Engineer: The target is a BrnT family toxin from Polymorphobacter.

Target sequence: MTNAAKHGIDFEEAQAIWSDQNRVETGGAFHGDEQRSRVIGQIAGKCWTAIITRRGERIRLISVRRARDDEARFYLG

Starting nanobody, numbered sequentially along the chain: QVQLQESGGGLVQAGGSLRLSCAASGNTRSIRIMGWYRQAPGKEREFVAAIYRSGSTNYADSVKGRFTISRDNAKNTVYLQMNSLKPEDTAVYYCASLAPLYWGQGTQVTVSS

A model of the two together, with the target as the first chain:
Amino acid sequence: MTNAAKHGIDFEEAQAIWSDQNRVETGGAFHGDEQRSRVIGQIAGKCWTAIITRRGERIRLISVRRARDDEARFYLG
Amino acid sequence: QVQLQESGGGLVQAGGSLRLSCAASGNTRSIRIMGWYRQAPGKEREFVAAIYRSGSTNYADSVKGRFTISRDNAKNTVYLQMNSLKPEDTAVYYCASLAPLYWGQGTQVTVSS
């Protein structure tokens, strides 16, 4: 099942999270030299959570879903 | 590169209607989401409406039921039909591409009481 079929957004659309100046990154447990974290931000008026891995400056998107209520509250501050 | 040009703004009485257009040019086939944002004097830019490549739409609560976003793919143009306009809708309206990010120059909408 693709991310779009499961969560209603594809990875190309999800790139818009990085256009949100107010986006926040949280988590960040390392496995080797990879760091897994969540990026929470708005796309077109809805709050989304991207699950990413980070190795140095390289970012790989694992999944993107609607933000949970606690994640949306964290995003708002 | 993508260029976005808004048109259709102006002065309108409360209760009236306007239709904004946003024409996209350049490398438009890469655009996945188009939308409208607005900025009133002294306020931050806020989300108004968006349309995804799939045709799905989303609206800010303040405009639901009054504004409709639509798209003409043949013309690479997105429209915002604004009905039942209120003075609080007065703002500069910006067209935006959101994946990838590009902004238009803005068009003024002024709603008089």

Analyst: Every structure and outcome here comes from prediction, with nothing measured in a lab.

Engineer: The first round combines Y52Q+L98T+A99F in the nanobody. What happens?

Analyst: Predicted affinity decreases. In the starting design, Y52 of CDR2 rests against the target's E13 and A44, while L98 and A99 of CDR3 touch its A44 and A16. The variant has no reliable pose, and the loss can't be assigned to any one replacement.

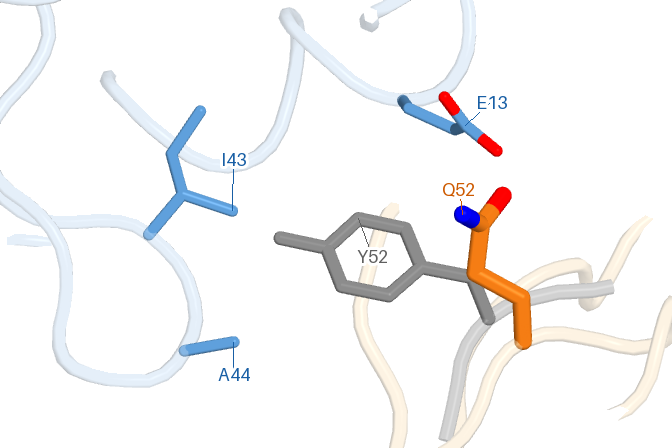
Y52Q overlaid on the earlier pose near target E13, I43 and A44, with the old side chain gray, the new one orange and target residues blue. Throughout, dashed lines are the polar contacts of just the one model drawn; the text follows the consensus of the predictions, so the two can differ.

Engineer: What about I33P, in CDR1?

Analyst: It lowers predicted affinity. I33 lies against the target's helical E13, and with proline the placement becomes uncertain. Proline's shorter reach or its constraint on the backbone may be responsible.

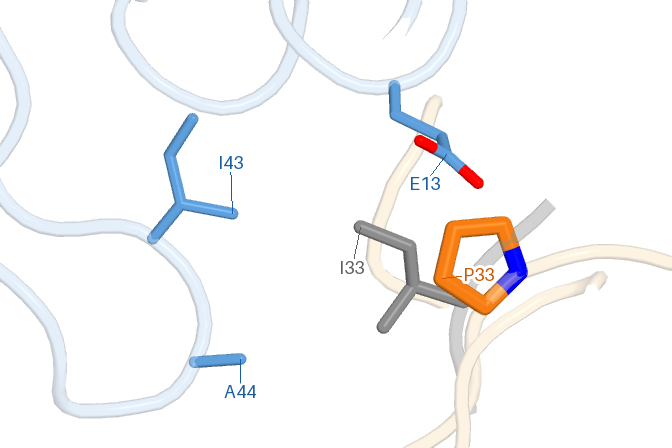
I33P overlaid on the earlier pose beside target E13, I43 and A44.

Engineer: And I33R+R53I+P100R, across all three CDRs?

Analyst: Predicted affinity falls, and no dependable pose emerges. Besides changing I33, this removes R53, which grazes the target's acidic D10, E12 and E13, and P100, which has no lasting contact. Adding positive charge overall is evidently not enough.

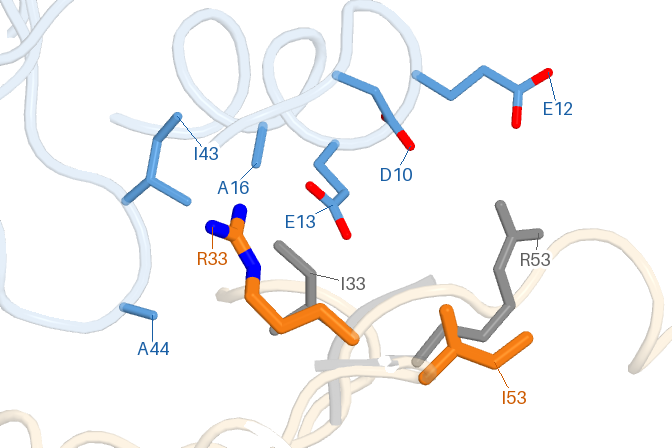
I33R and R53I overlaid on the earlier pose near target D10, E12 and E13.

Engineer: How does I33L fare?

Analyst: The prediction is a decrease in affinity. Leucine keeps the size and hydrophobicity of the isoleucine against target E13 but branches differently. Its pose is unresolved, so the contacts offer no explanation.

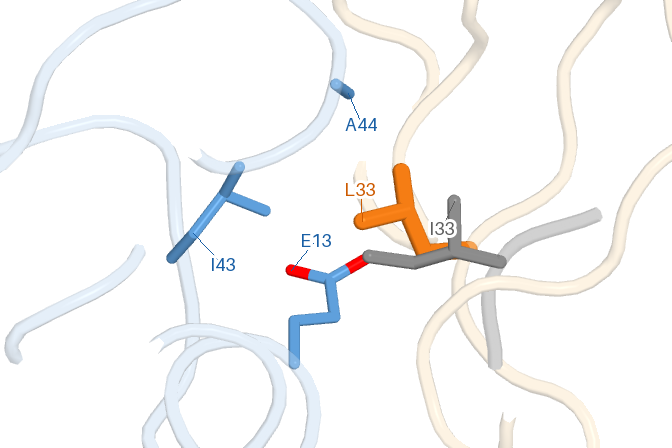
I33L beside target E13, I43 and A44.

Engineer: Next is I33Y+N58T+L101K.

Analyst: Predicted affinity goes down. I33 touches target E13, N58 in CDR2 hydrogen-bonds to the backbone of target A44 and leans on K46, and L101 in CDR3 touches target S19. Without a trustworthy pose, it is unclear which of these suffers.

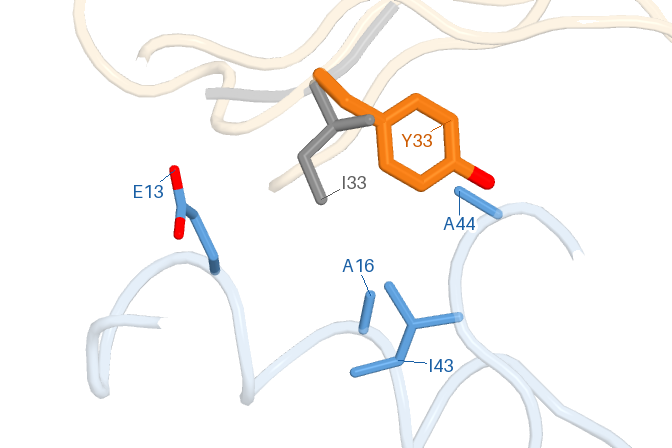
I33Y overlaid on the earlier pose near target E13, A16, I43 and A44.

Engineer: What does N58T do alone?

Analyst: It decreases predicted affinity, so the starting sequence remains the working design. Threonine can hydrogen-bond as asparagine does, but the pose is too uncertain to tell whether it reaches the target's A44 backbone.

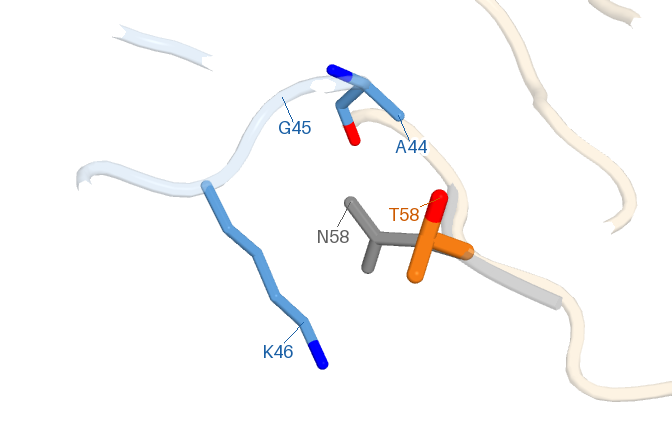
N58T overlaid on the earlier pose beside target A44, G45 and K46.

Engineer: What comes of I33L+Y52F+S56L?

Analyst: Predicted affinity increases, and this becomes the working design. L33 still touches target E13. F52 keeps tyrosine's contacts with E13 and A44 and adds the target's I9, I43 and W48. Where S56 in CDR2 had no stable contact, L56 meets target G8 and W48. The binder's S54 also gains a hydrogen bond to the G8 backbone and its A99 reaches E13, while L101 leaves S19.

Shedding a hydroxyl and adding a leucine plausibly suit this hydrophobic patch, though neither is tested alone here. I33L, unfavorable by itself, is carried along.

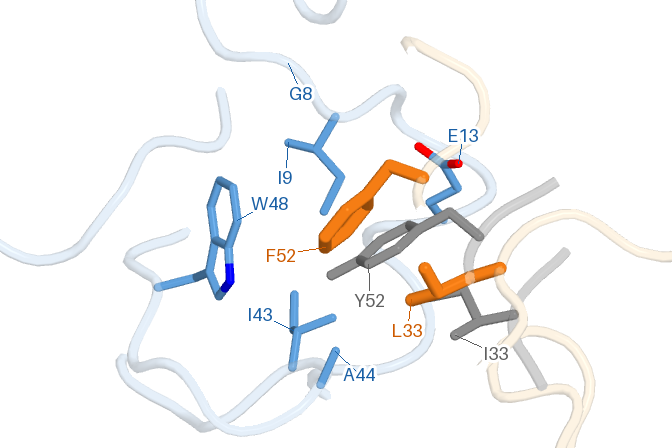
Y52F and I33L among target G8, I9, E13, I43, A44 and W48.

Engineer: From that design, what does F52L do?

Analyst: Predicted affinity drops sharply, and the pose is no longer reliable. Leucine is hydrophobic too, but probably can't span the target's I9, I43, A44 and W48 as the flat ring does.

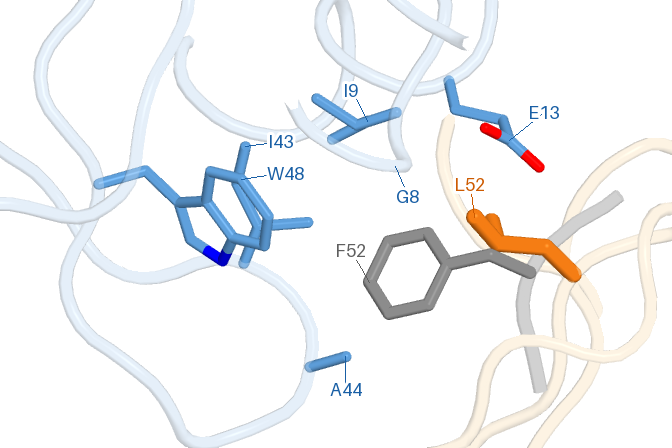
F52L overlaid on the earlier pose near target I9, I43, A44 and W48.

Engineer: And A50S, in CDR2?

Analyst: There is a large decrease in predicted affinity. The binder's A50 only brushes target A44, and serine yields no clear pose. A hydroxyl may be unwelcome there, but so slight a contact doesn't explain the size of the loss.

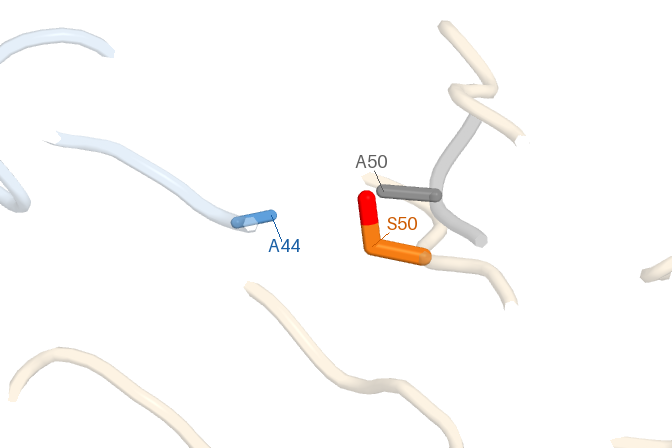
A50S beside target A44.

Engineer: How about L98I?

Analyst: Predicted affinity falls steeply. L98 sits against target A44, and with isoleucine the model can't settle on a placement. As the two are isomers, shape or backbone preference is a likelier cause than hydrophobicity.

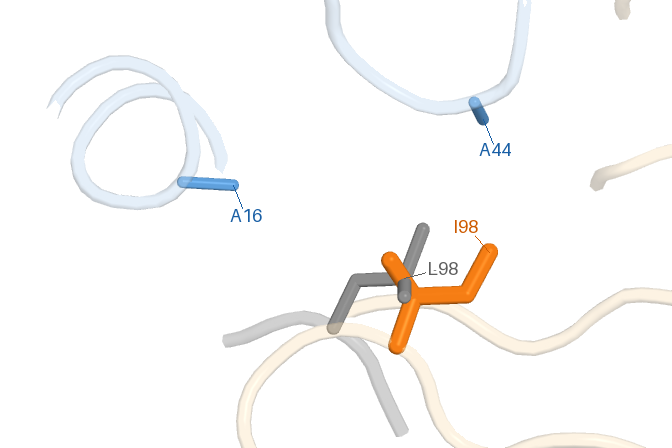
L98I near target A16 and A44.

Engineer: What about its neighbor, with A99V?

Analyst: This raises predicted affinity and joins the working design. Alanine touches E13 and A16 on the target's helix, and valine keeps both while reaching Q15. Salt bridges also appear from the binder's R53 to target E13 and from its framework D61 to target K46. The extra bulk may seat the whole nanobody better.

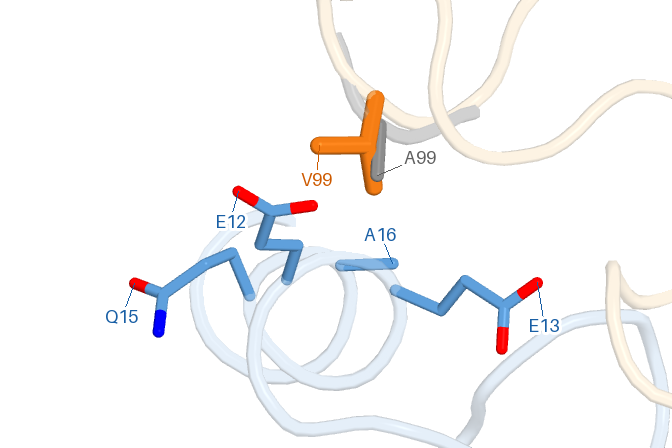
A99V against target E12, E13, Q15 and A16.

Engineer: What follows from F52P?

Analyst: A large drop in predicted affinity. F52 covers the target's I9, E13, I43 and A44, and the proline variant has no credible pose. Proline lacks that broad surface and may also distort CDR2.

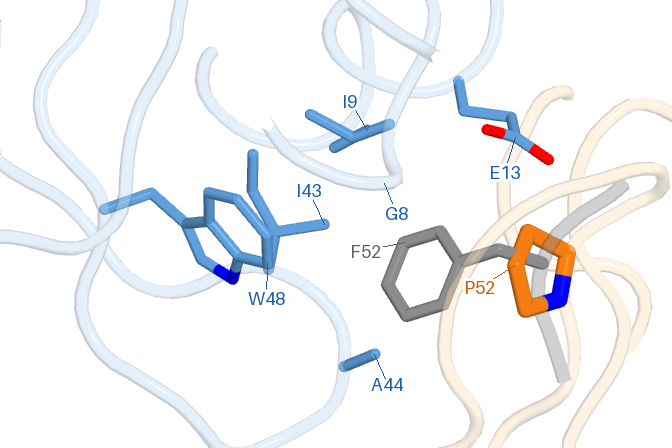
F52P overlaid on the earlier pose near target I9, E13, I43 and A44.

Engineer: And F52R+R53K+L98M?

Analyst: Predicted affinity decreases greatly, with no pose to trust. The ring at 52 gives way to a charge, and the leucine against target A44 to a more flexible chain. R53 by now forms salt bridges with target D10, E12 and E13, which lysine's smaller charged group may not reproduce. Any of these could matter.

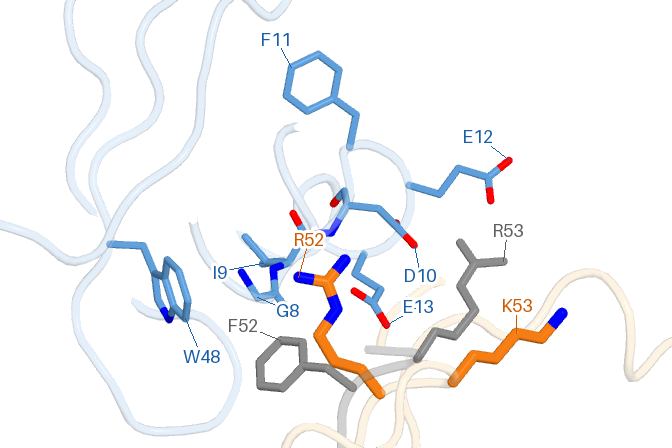
F52R and R53K overlaid on the earlier pose near target I9, D10, E12 and E13.

Engineer: What does N58T do in the present working design?

Analyst: Here predicted affinity increases, and the replacement is kept. Threonine makes the same hydrogen bond to the target's A44 backbone and the same contact with K46, so the contacts don't explain the gain. The same replacement was unfavorable in the starting design, so its effect depends on the rest of the binder.

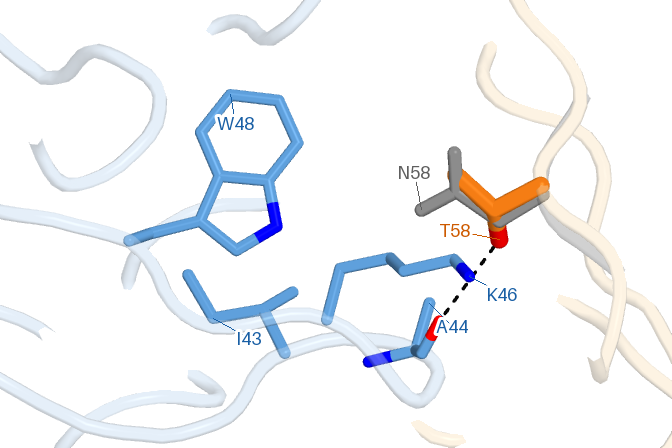
N58T beside target I43, A44, K46 and W48.

Engineer: Then T58M?

Analyst: It cuts predicted affinity substantially. Methionine touches the target's K46, W48 and R66 but loses the hydrogen bond to A44. The binder's F52 also parts from I43, and its L56 from W48. The longer chain seems to trade away a polar anchor while disturbing its neighbors.

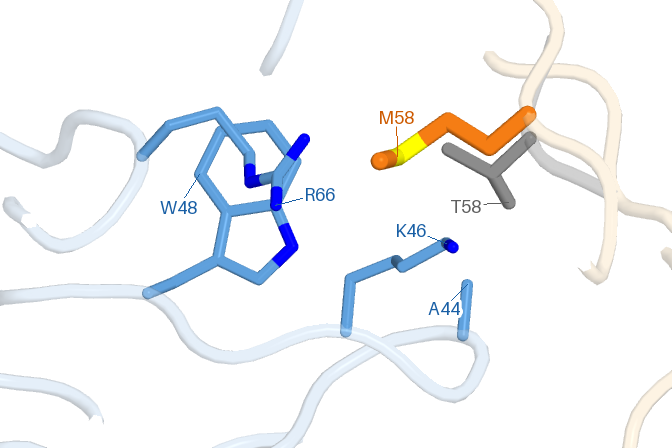
T58M among target A44, K46, W48 and R66.

Engineer: How does S54R+L56G+T58P turn out, all in CDR2?

Analyst: Predicted affinity is much lower. Position 54 moves its hydrogen bond from the backbone of target G8 to that of A4. G56 loses leucine's hold on G8 and W48, and P58 touches K46 without bonding to A44. The salt bridges from R53 to target E13 and from D61 to target K46 also disappear. The damage is widespread, and no single cause stands out.

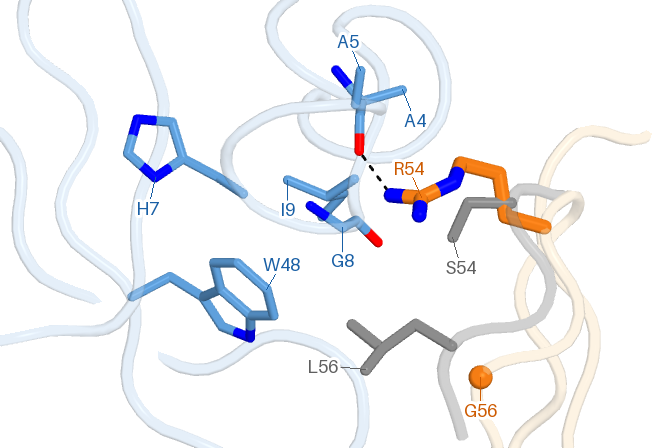
S54R and L56G near target A4, H7, G8 and W48.

Engineer: What about L33I+L56S+T58N, restoring those starting residues?

Analyst: Predicted affinity decreases markedly. I33 rests on target E13, which L33 now only skims, N58 keeps threonine's contacts, and L101 regains S19. But S56 gives up target G8 and W48, F52 loses I9 and I43, and R53 loses its salt bridge to D10. L56 may help hold F52 in place, although this round doesn't isolate it.

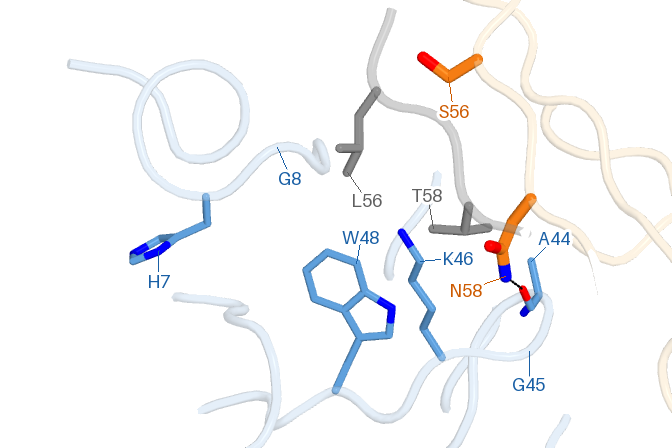
T58N and L56S near target G8, A44, K46 and W48.

Engineer: And S54G+L56K+V99A?

Analyst: A steep fall in predicted affinity, with no dependable pose. This removes the serine bonded to target G8, puts a charge where leucine met W48, and shrinks the valine against E13 and A16. Their separate shares are unknown.

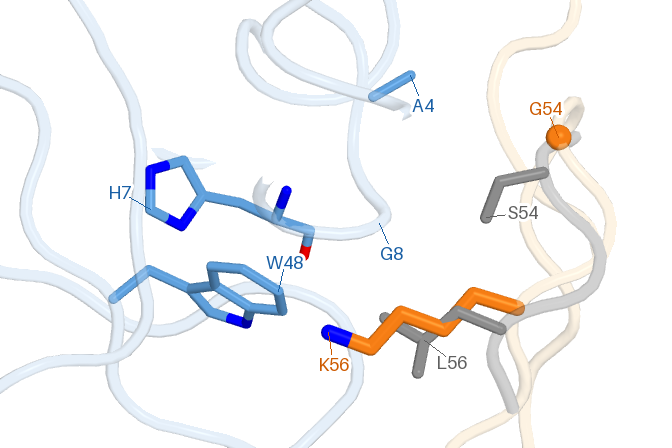
L56K and S54G overlaid on the earlier pose near target A4, H7, G8 and W48.

Engineer: Which design comes out best overall?

Analyst: The one carrying I33L+Y52F+S56L+N58T+A99V. Its predicted affinity is far above that of the start, and its interface is modelled with confidence.

Its sequence: QVQLQESGGGLVQAGGSLRLSCAASGNTRSIRLMGWYRQAPGKEREFVAAIFRSGLTTYADSVKGRFTISRDNAKNTVYLQMNSLKPEDTAVYYCASLVPLYWGQGTQVTVSS

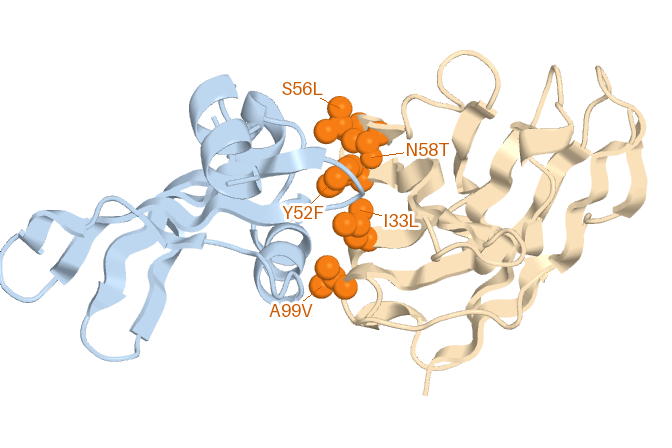
The final complex, with the target pale blue, the binder pale orange and side chains that differ from the start as orange spheres.

Engineer: What does this target want from a binder?

Analyst: The predictions favor hydrophobic packing flanked by polar anchors, mostly from CDR2. At the center is phenylalanine at 52, against the target's I9, E13, I43 and A44, with leucine at 56 covering G8 and W48. The binder's L98 and framework F47 also meet A44, and valine at 99 fits against the helix at E13 and A16.

Around that, small polar side chains suit the target's exposed backbone, with serine at 54 for G8 and threonine at 58 for A44 once the other replacements are present. Arginine at 53 faces the acidic D10, E12 and E13, arginine at 32 pairs with E12, and aspartate at 61 pairs with K46, though none is tested alone.

The predictions argue against leucine or proline at 52, methionine at 58, and even the modest changes A50S and L98I. Position 33 is less settled, since its leucine stays only as part of a combination and was unfavorable alone.